Nanobody substitutions against a bacterial DUF4258 domain-containing protein

The target, a bacterial DUF4258 domain-containing protein: MGSPEYVLTQHAREVLEKRGIPLEWIERALAFPETVEKDRVDPSLEHRLVRIPERGKVLRVVVNPKPHPMRVVTVFLDQRVVL

The binder, a nanobody (VHH), in its starting form: QVQLVESGGGLVQAGGSLRLSCAASGYISSIFGMGWYRQAPGKERELVAGILLSVGRTYYADSVKGRFTISRDNAKNTVYLQMNSLKPEDTAVYYCAAFRLRSPADAYWGQGTQVTVSS

Folding the sequences together gives this model.
Amino acid sequence: MGSPEYVLTQHAREVLEKRGIPLEWIERALAFPETVEKDRVDPSLEHRLVRIPERGKVLRVVVNPKPHPMRVVTVFLDQRVVL
Amino acid sequence: QVQLVESGGGLVQAGGSLRLSCAASGYISSIFGMGWYRQAPGKERELVAGILLSVGRTYYADSVKGRFTISRDNAKNTVYLQMNSLKPEDTAVYYCAAFRLRSPADAYWGQGTQVTVSS
């Protein structure tokens, strides 16, 4: 009871702060991803992608969905992806 | 395990309003977000509006901002889409969807309700 469903790693928190990525964009990608991809190297990771019209870019959120709580491992705005 | 039933669709003149409802039942404690999607003939299904159930945060497609409002009632088992200032391009089948955090690709979908906006 009261346990979060997801947490950000320290690295992910630092990226949000450094890049000015609001948590609301992360939550959009977690709830309503436009695309979900498996990570090419680590089968425990998946990527959830959502358009961010405010920046004209795609947000890529990398998660490990297996632990409880789920871990948001890193995030970045990906300029080379078109959805 | 989760069932979604949409209602409220129909035929309406441009400039008019409709309110869609989505009643959720079953194992609803597992649901992280709910949303309304629409699909017009020959087009891909697109997110229209979404809501995160725990915090109430809402999201809207640019094409509907200021005209559509997603909300949930006090029972928290029903979400609504209030559609105002309807345009012919809003014509589509509207679907309610419910998403679990760990497996968003395995969303639950309603059967769809037709919205037709005549000029």
């Amino acid at each position: 009871m009261g346990s979060p469903e997801y947490v950000l790693t320290q690295h992910a928190r630092e990226v949000l702060e450094k890049r000015g990525i609001p948590l609301e964009w992360i939550e959009r990608a977690l709830a309503f991803p436009e695309t979900v991809e498996k990570d090419r190297v680590d089968p425990s990771l998946e990527h959830r992608l959502v358009r961010i019209p405010e920046r004209g870019k795609v947000l890529r959120v990398v998660v490990n969905p297996k632990p409880h709580p789920m871990r948001v491992v890193t995030v970045f705005l990906d300029q080379r992806v078109v959805l | 395990q989760v069932q979604l039933v949409e209602s409220g669709g129909g035929l309406v003149q441009a400039g008019g309003s409709l309110r869609l409802s989505c009643a959720a039942s079953g194992y609803i404690s597992s649901i992280f977000g709910m949303g309304w999607y629409r699909q017009a003939p020959g087009k891909e299904r697109e997110l229209v509006a979404g809501i995160l159930l725990s915090v109430g945060r809402t999201y809207y497609a640019d094409s509907v901002k200021g005209r559509f409002t997603i909300s949930r009632d006090n029972a928290k088992n029903t979400v609504y889409l209030q559609m105002n200032s309807l345009k012919p391009e809003d014509t589509a089948v509207y679907y309610c969807a419910a998403f679990r955090l760990r497996s968003p690709a395995d969303a639950y979908w309603g059967q769809g309700t037709q919205v037709t906006v005549s000029s």

The site on the target includes a helical stretch bearing Glu24, Glu27, Arg28, Leu30 and Ala31, followed by Phe32 and Pro33 in a loop. It extends to Glu5, the strand residues Tyr6, Arg48 and Met70, and a loop from Pro65 to Pro69. Residues are numbered sequentially along each chain, not by an antibody scheme, and both chains have a Phe32.

All structures and binding outcomes here are computed; none has been measured. Each variant is made from and compared with the parent, meaning the best design up to that point.

1. What is the expected binding outcome of R57K? Probably diminished binding. The binder's Arg57, in CDR2, packs against the target's Glu24 and forms salt bridges with both Glu24 and Glu27. Lysine keeps only the bridge to Glu27, and new packing elsewhere, against the target's Pro33 and Val36, does not make up the difference. Arginine's broad guanidinium group seems better suited to this acidic helix face than lysine's compact amine. Arg57 stays.

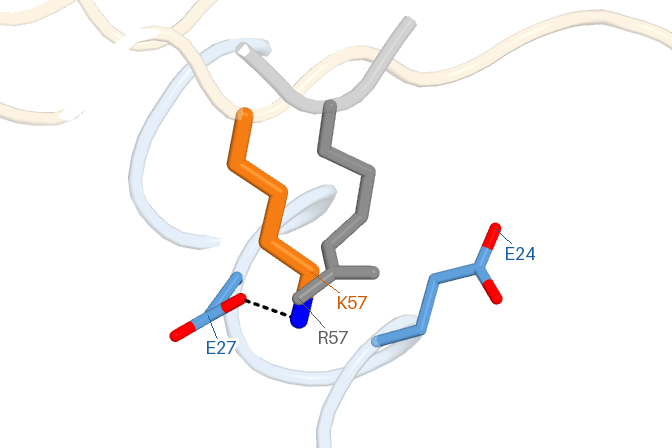
R57K beside the target's Glu24 and Glu27, with the old side chain in gray, the new one in orange and target residues in blue. Throughout, dashed lines are the polar contacts of just the one model drawn; the discussion ignores those that don't recur across predictions.

2. True or false: L52T is predicted to make the nanobody a weaker binder. True, it becomes weaker in the model. Leu52, in CDR2, rests against the target's Glu27 and Phe32, whereas threonine only grazes Ala31 and Phe32. One plausible cost is that threonine brings a hydroxyl close to nonpolar surface without finding a hydrogen-bond partner on the target. The parent is unchanged.

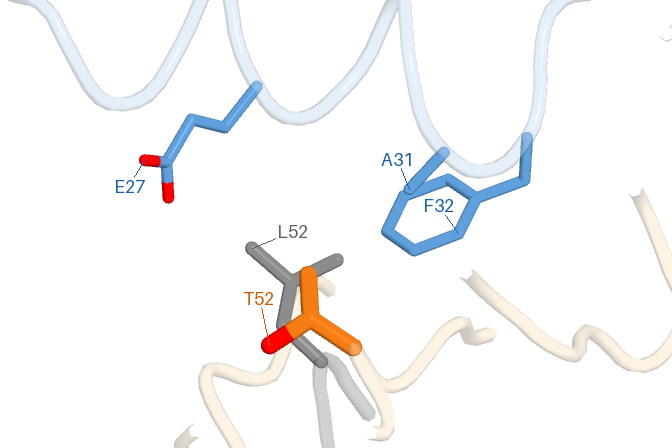
L52T with the target's Glu27, Ala31 and Phe32.

3. Tell me if L101K compromises predicted binding. Yes, it does. Leu101, in CDR3, packs against the target's Glu5, Tyr6, Leu30 and Met70, and its backbone hydrogen-bonds to Arg48. Lysine trades all of this for a salt bridge with Glu5. Among other shifts, the binder's Arg102 loses its hydrogen bond to the target's His68, and the binder's Asp62 comes near the like-charged Glu54 of the target. An exposed ion pair is probably poor compensation for covering a largely hydrophobic patch, and Leu101 is retained.

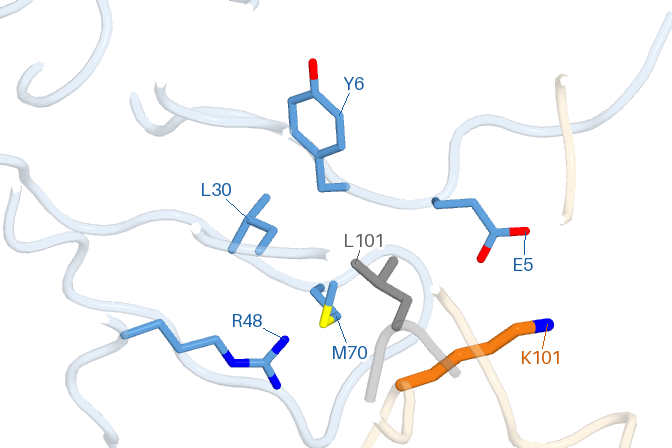
L101K among the target's Glu5, Tyr6, Leu30, Arg48 and Met70.

4. I would be grateful to learn whether the S103G variant is expected to keep, gain or lose binding. It is likely to keep it. Ser103, in CDR3, only brushes the target's Arg48. Glycine makes a backbone-to-backbone hydrogen bond with the target's Pro65, and the binder's Tyr37 gains hydrogen bonds to the backbone of the target's Phe32 and Pro33. However, the binder's Arg102 gives up its bonds to the backbone of Pro65 and Pro67, and Leu52 leaves the target's Phe32. Gains and losses appear to cancel, and the substitution is not carried forward.

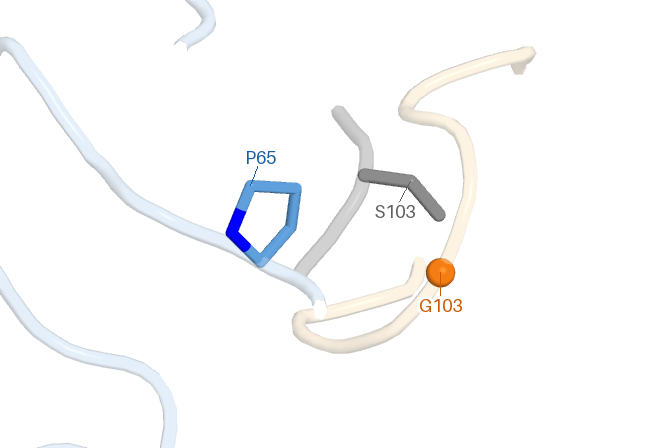
S103G beside the target's Pro65, with the old binder laid onto the new pose.

5. Estimate whether L101P improves, impairs or maintains binding. It likely impairs it. Proline preserves the backbone hydrogen bond to the target's Arg48 and the packing against Met70, but it no longer reaches Glu5, Tyr6 or Leu30. Together with the lysine variant, this suggests that position 101 needs a side chain that is both nonpolar and long enough to span the patch. The parent keeps its leucine.

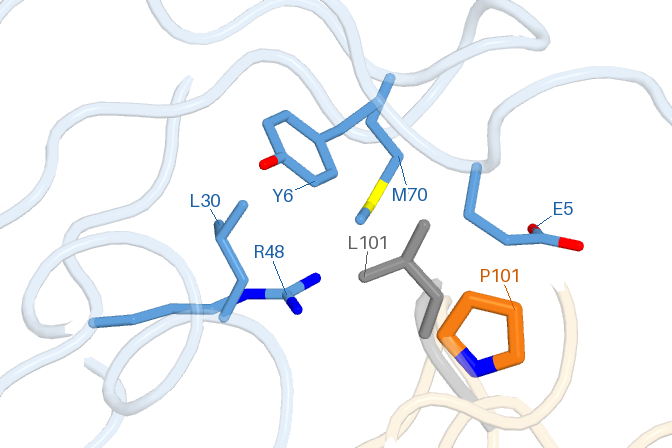
L101P with the target's Glu5, Tyr6, Leu30, Arg48 and Met70.

6. What is the expected binding outcome of R102F? Probably greatly diminished binding. Arg102, in CDR3, hydrogen-bonds to the target's His68 and to the backbone of Pro65 and Pro67. It also lies against His68, while its own backbone bonds to Arg48. With phenylalanine the complex cannot be modelled with confidence, so there are no reliable new contacts to describe. An aromatic ring cannot donate hydrogen bonds as guanidinium does, which may leave this target loop without an anchor. Arg102 remains.

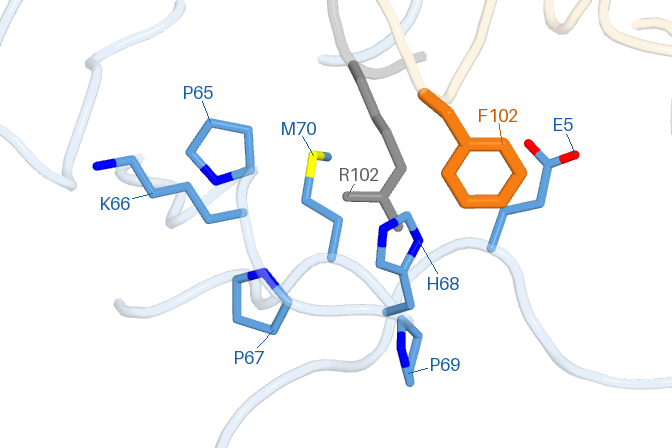
R102F laid onto the parent's pose, with the target's Glu5 and the stretch from Pro65 to Met70.

7. True or false: F99K is predicted to make the nanobody a weaker binder. False, the model makes it a stronger one. Phe99, in CDR3, packs against the target's Phe32, and lysine does the same, presumably through the hydrocarbon part of its side chain. No salt bridge appears. Meanwhile the binder's Phe32 loses contact with the target's Leu30, and Leu52 loses contact with the target's Phe32. The contacts do not explain the gain, though an aromatic ring seems unnecessary here. The F99K variant becomes the parent.

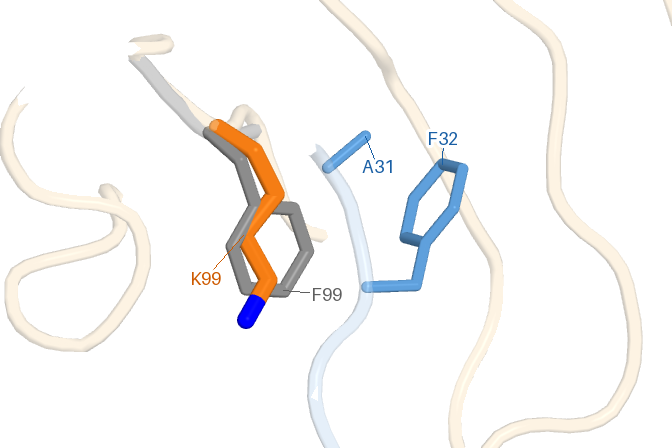
F99K next to the target's Ala31 and Phe32.

8. Tell me if L52V compromises predicted binding. It doesn't; it strengthens it. In this parent, Leu52 packs only against the target's Glu27. The shorter valine makes just glancing contact with Glu27 and Ala31, but the binder's Phe32 regains its packing against the target's Leu30. A smaller side chain may let that neighboring ring settle. Valine is shaped much like threonine, so their opposite outcomes hint that polarity matters here, although the two were tried in different parents. L52V joins F99K in the parent.

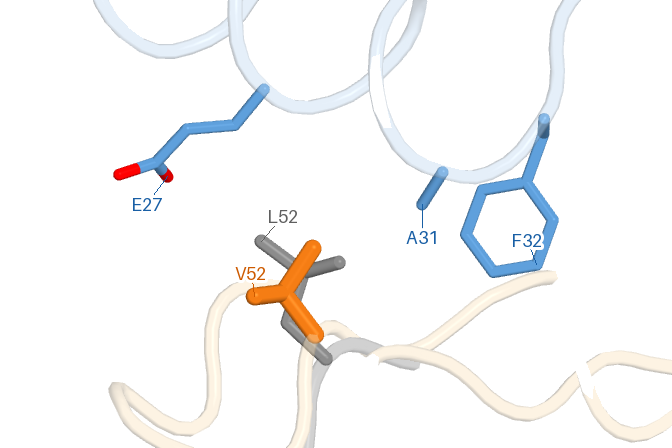
L52V with the target's Glu27, Ala31 and Phe32.

9. I would be grateful to learn whether the V55A variant is expected to keep, gain or lose binding. It is likely to keep it. Val55, in CDR2, sits at the very edge of contact with the target's Glu27, and so does alanine. Neither can hydrogen-bond to the carboxylate through its side chain, and valine's extra bulk appears to contribute little. The parent stays as it is.

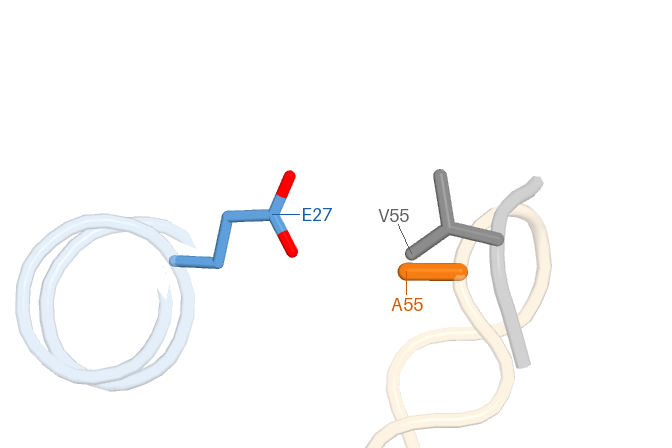
V55A near the target's Glu27.

10. Estimate whether R102G improves, impairs or maintains binding. It likely impairs it severely. In this parent, Arg102 hydrogen-bonds to the backbone of the target's Pro65, Lys66 and Pro67, and both bonds to and packs against His68. Glycine retains only the backbone bond to Arg48, and the binder's Phe32 also slips off the target's Leu30. Since removing the side chain is so costly, the trouble with phenylalanine was probably more than a matter of bulk. Arg102 is kept.

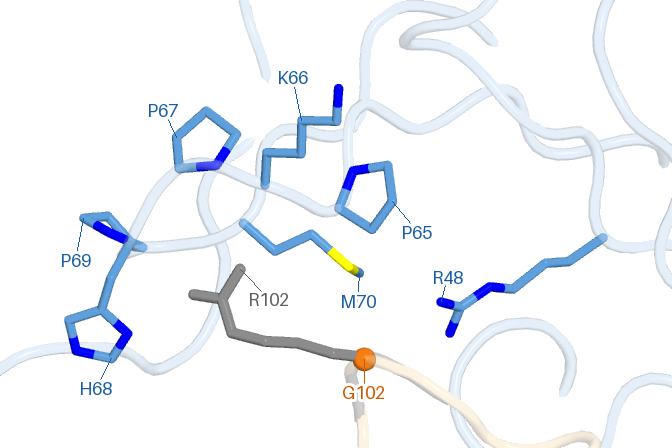
R102G with the target's Arg48 and the stretch from Pro65 to Met70.

11. What is the expected binding outcome of F32E? Probably much weaker binding. The binder's Phe32, in CDR1, lies against the target's Tyr6, Leu30 and Ala31. Glutamate loses these contacts and instead presses against the target's Glu5, bringing negative charges together. The binder's Leu101 also shifts from the target's Met70 toward Ala31. Lost hydrophobic packing and charge repulsion probably both contribute, and this variant cannot separate them. The phenylalanine stays.

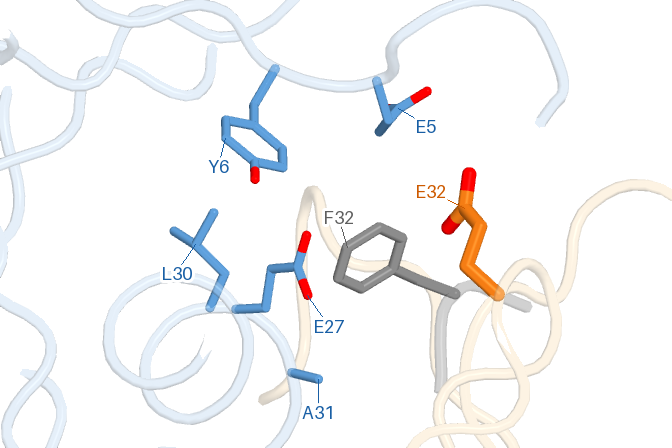
F32E among the target's Glu5, Tyr6, Glu27, Leu30 and Ala31.

12. True or false: R102I is predicted to make the nanobody a weaker binder. True, its modelled binding falls. Like glycine, isoleucine keeps the backbone hydrogen bond to the target's Arg48 but loses arginine's contacts with Pro65, Lys66, Pro67 and His68. The drop is less severe than with glycine or phenylalanine, for reasons the contacts leave unclear. All three results suggest that this loop favors a long hydrogen-bond donor, and the parent is unchanged.

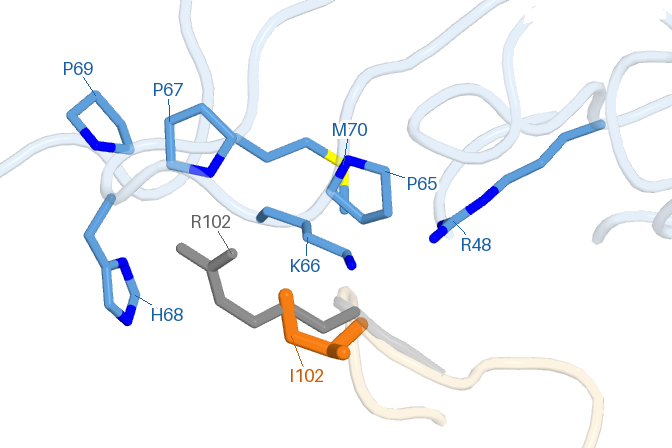
R102I with the target's Arg48 and the stretch from Pro65 to Met70.

13. Tell me if V55S compromises predicted binding. No, it improves it. Where valine hardly reaches the target's Glu27, serine forms a hydrogen bond with it. The binder's neighboring Ser54 also gains a hydrogen bond, to the target's Glu5, while the binder's Tyr59 loses its bond to the backbone of Glu24 and its packing against the target's Phe32. Because alanine made no appreciable difference, the benefit probably comes from the hydroxyl rather than from smaller size. V55S is carried forward alongside L52V and F99K.

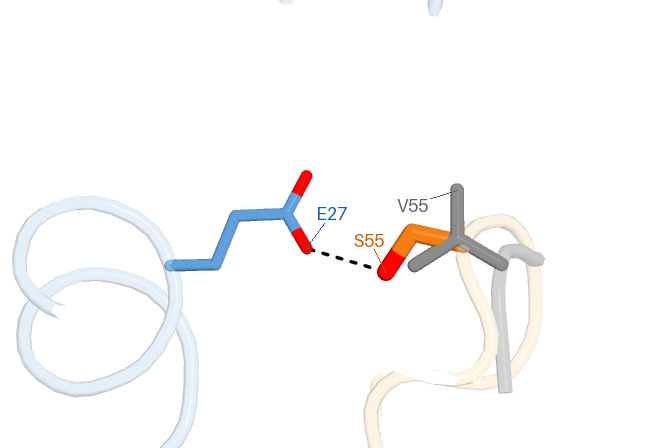
V55S beside the target's Glu27.

14. I would be grateful to learn whether the S103V variant is expected to keep, gain or lose binding. It is likely to keep it. Serine's contact with the target's Arg48 is marginal, and valine makes no lasting contact with the target at all. As the glycine variant also suggested, the side chain at this position seems to matter little. Ser103 is left in place.

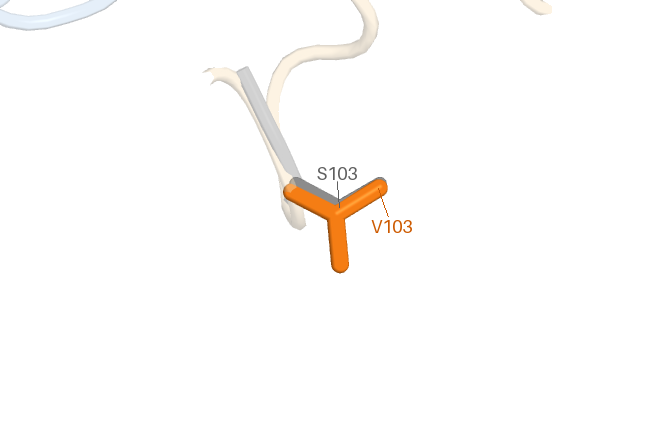
S103V, with no target residue close enough to be drawn.

15. Estimate whether P104L improves, impairs or maintains binding. It likely impairs it. Pro104, in CDR3, packs against the target's Pro33 and Arg48, and leucine touches the same residues. The visible loss lies farther away, where the binder's Ser54 no longer hydrogen-bonds to the target's Glu5. The local contacts do not account for the result, but proline's ring restricts the backbone and may help hold CDR3 in shape. Pro104 is retained.

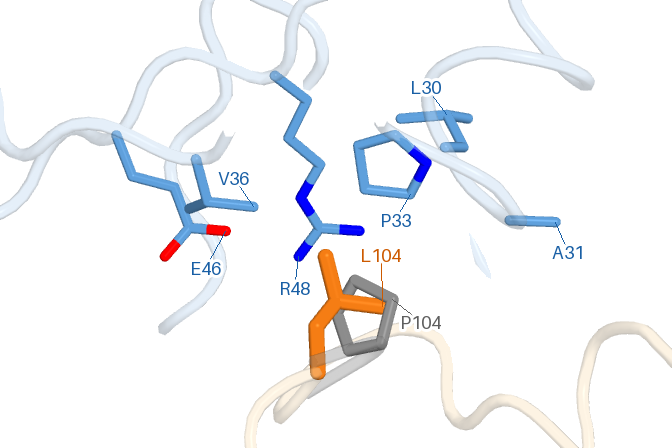
P104L with the target's Leu30, Ala31, Pro33, Val36, Glu46 and Arg48.

16. What is the expected binding outcome of Y59N? Probably unchanged binding. In this parent, Tyr59 in CDR2 packs only against the target's Arg28, and asparagine maintains that contact. Tyrosine's other interactions disappeared with V55S, which may be why its ring is now dispensable. The substitution is not adopted.

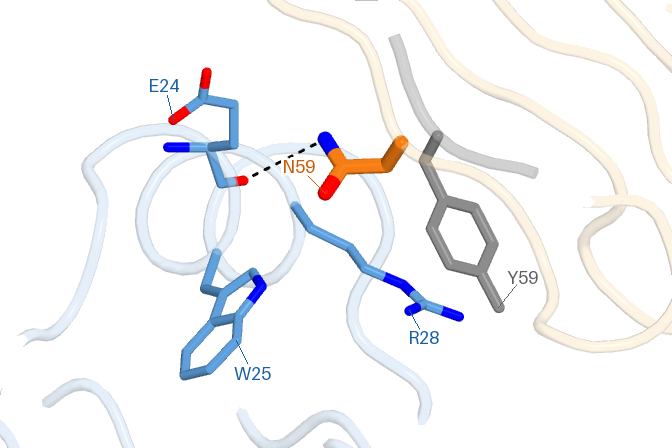
Y59N near the target's Glu24, Trp25 and Arg28.

The best design overall is L52V/V55S/F99K. It is predicted to bind far better than the starting nanobody, and its interface is modelled with confidence.

Its sequence is: QVQLVESGGGLVQAGGSLRLSCAASGYISSIFGMGWYRQAPGKERELVAGIVLSSGRTYYADSVKGRFTISRDNAKNTVYLQMNSLKPEDTAVYYCAAKRLRSPADAYWGQGTQVTVSS

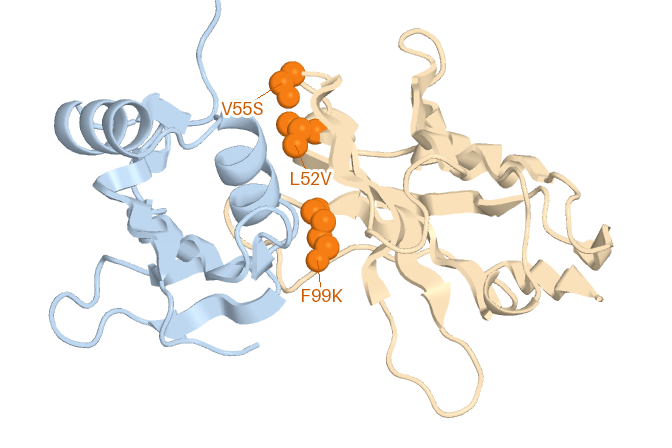
The whole final complex, with the target in pale blue, the binder in pale orange and the side chains that differ from the start as orange spheres.

The predictions favor a binder that combines hydrophobic packing with a polar anchor. The binder's Phe32 and Leu101 cover the patch around the target's Tyr6, Leu30, Ala31 and Met70, where large nonpolar side chains fare best. The binder's Arg102 holds the target's Pro65 to His68 loop through hydrogen bonds that none of the tested replacements supplies. Nearby, proline is preferred to leucine at binder position 104.

Along the target's acidic helix face, the predictions favor arginine at binder position 57, a small hydrogen-bond donor such as serine at 55, and the compact, nonpolar valine at 52. At binder position 99, lysine does better than phenylalanine for reasons that remain unclear, while positions 59 and 103 tolerate the substitutions tried. The changes to avoid, by these predictions, are charge on the hydrophobic patch, especially an acid beside the target's Glu5, proline at 101, threonine at 52, and loss of the arginine at 57 or, above all, at 102.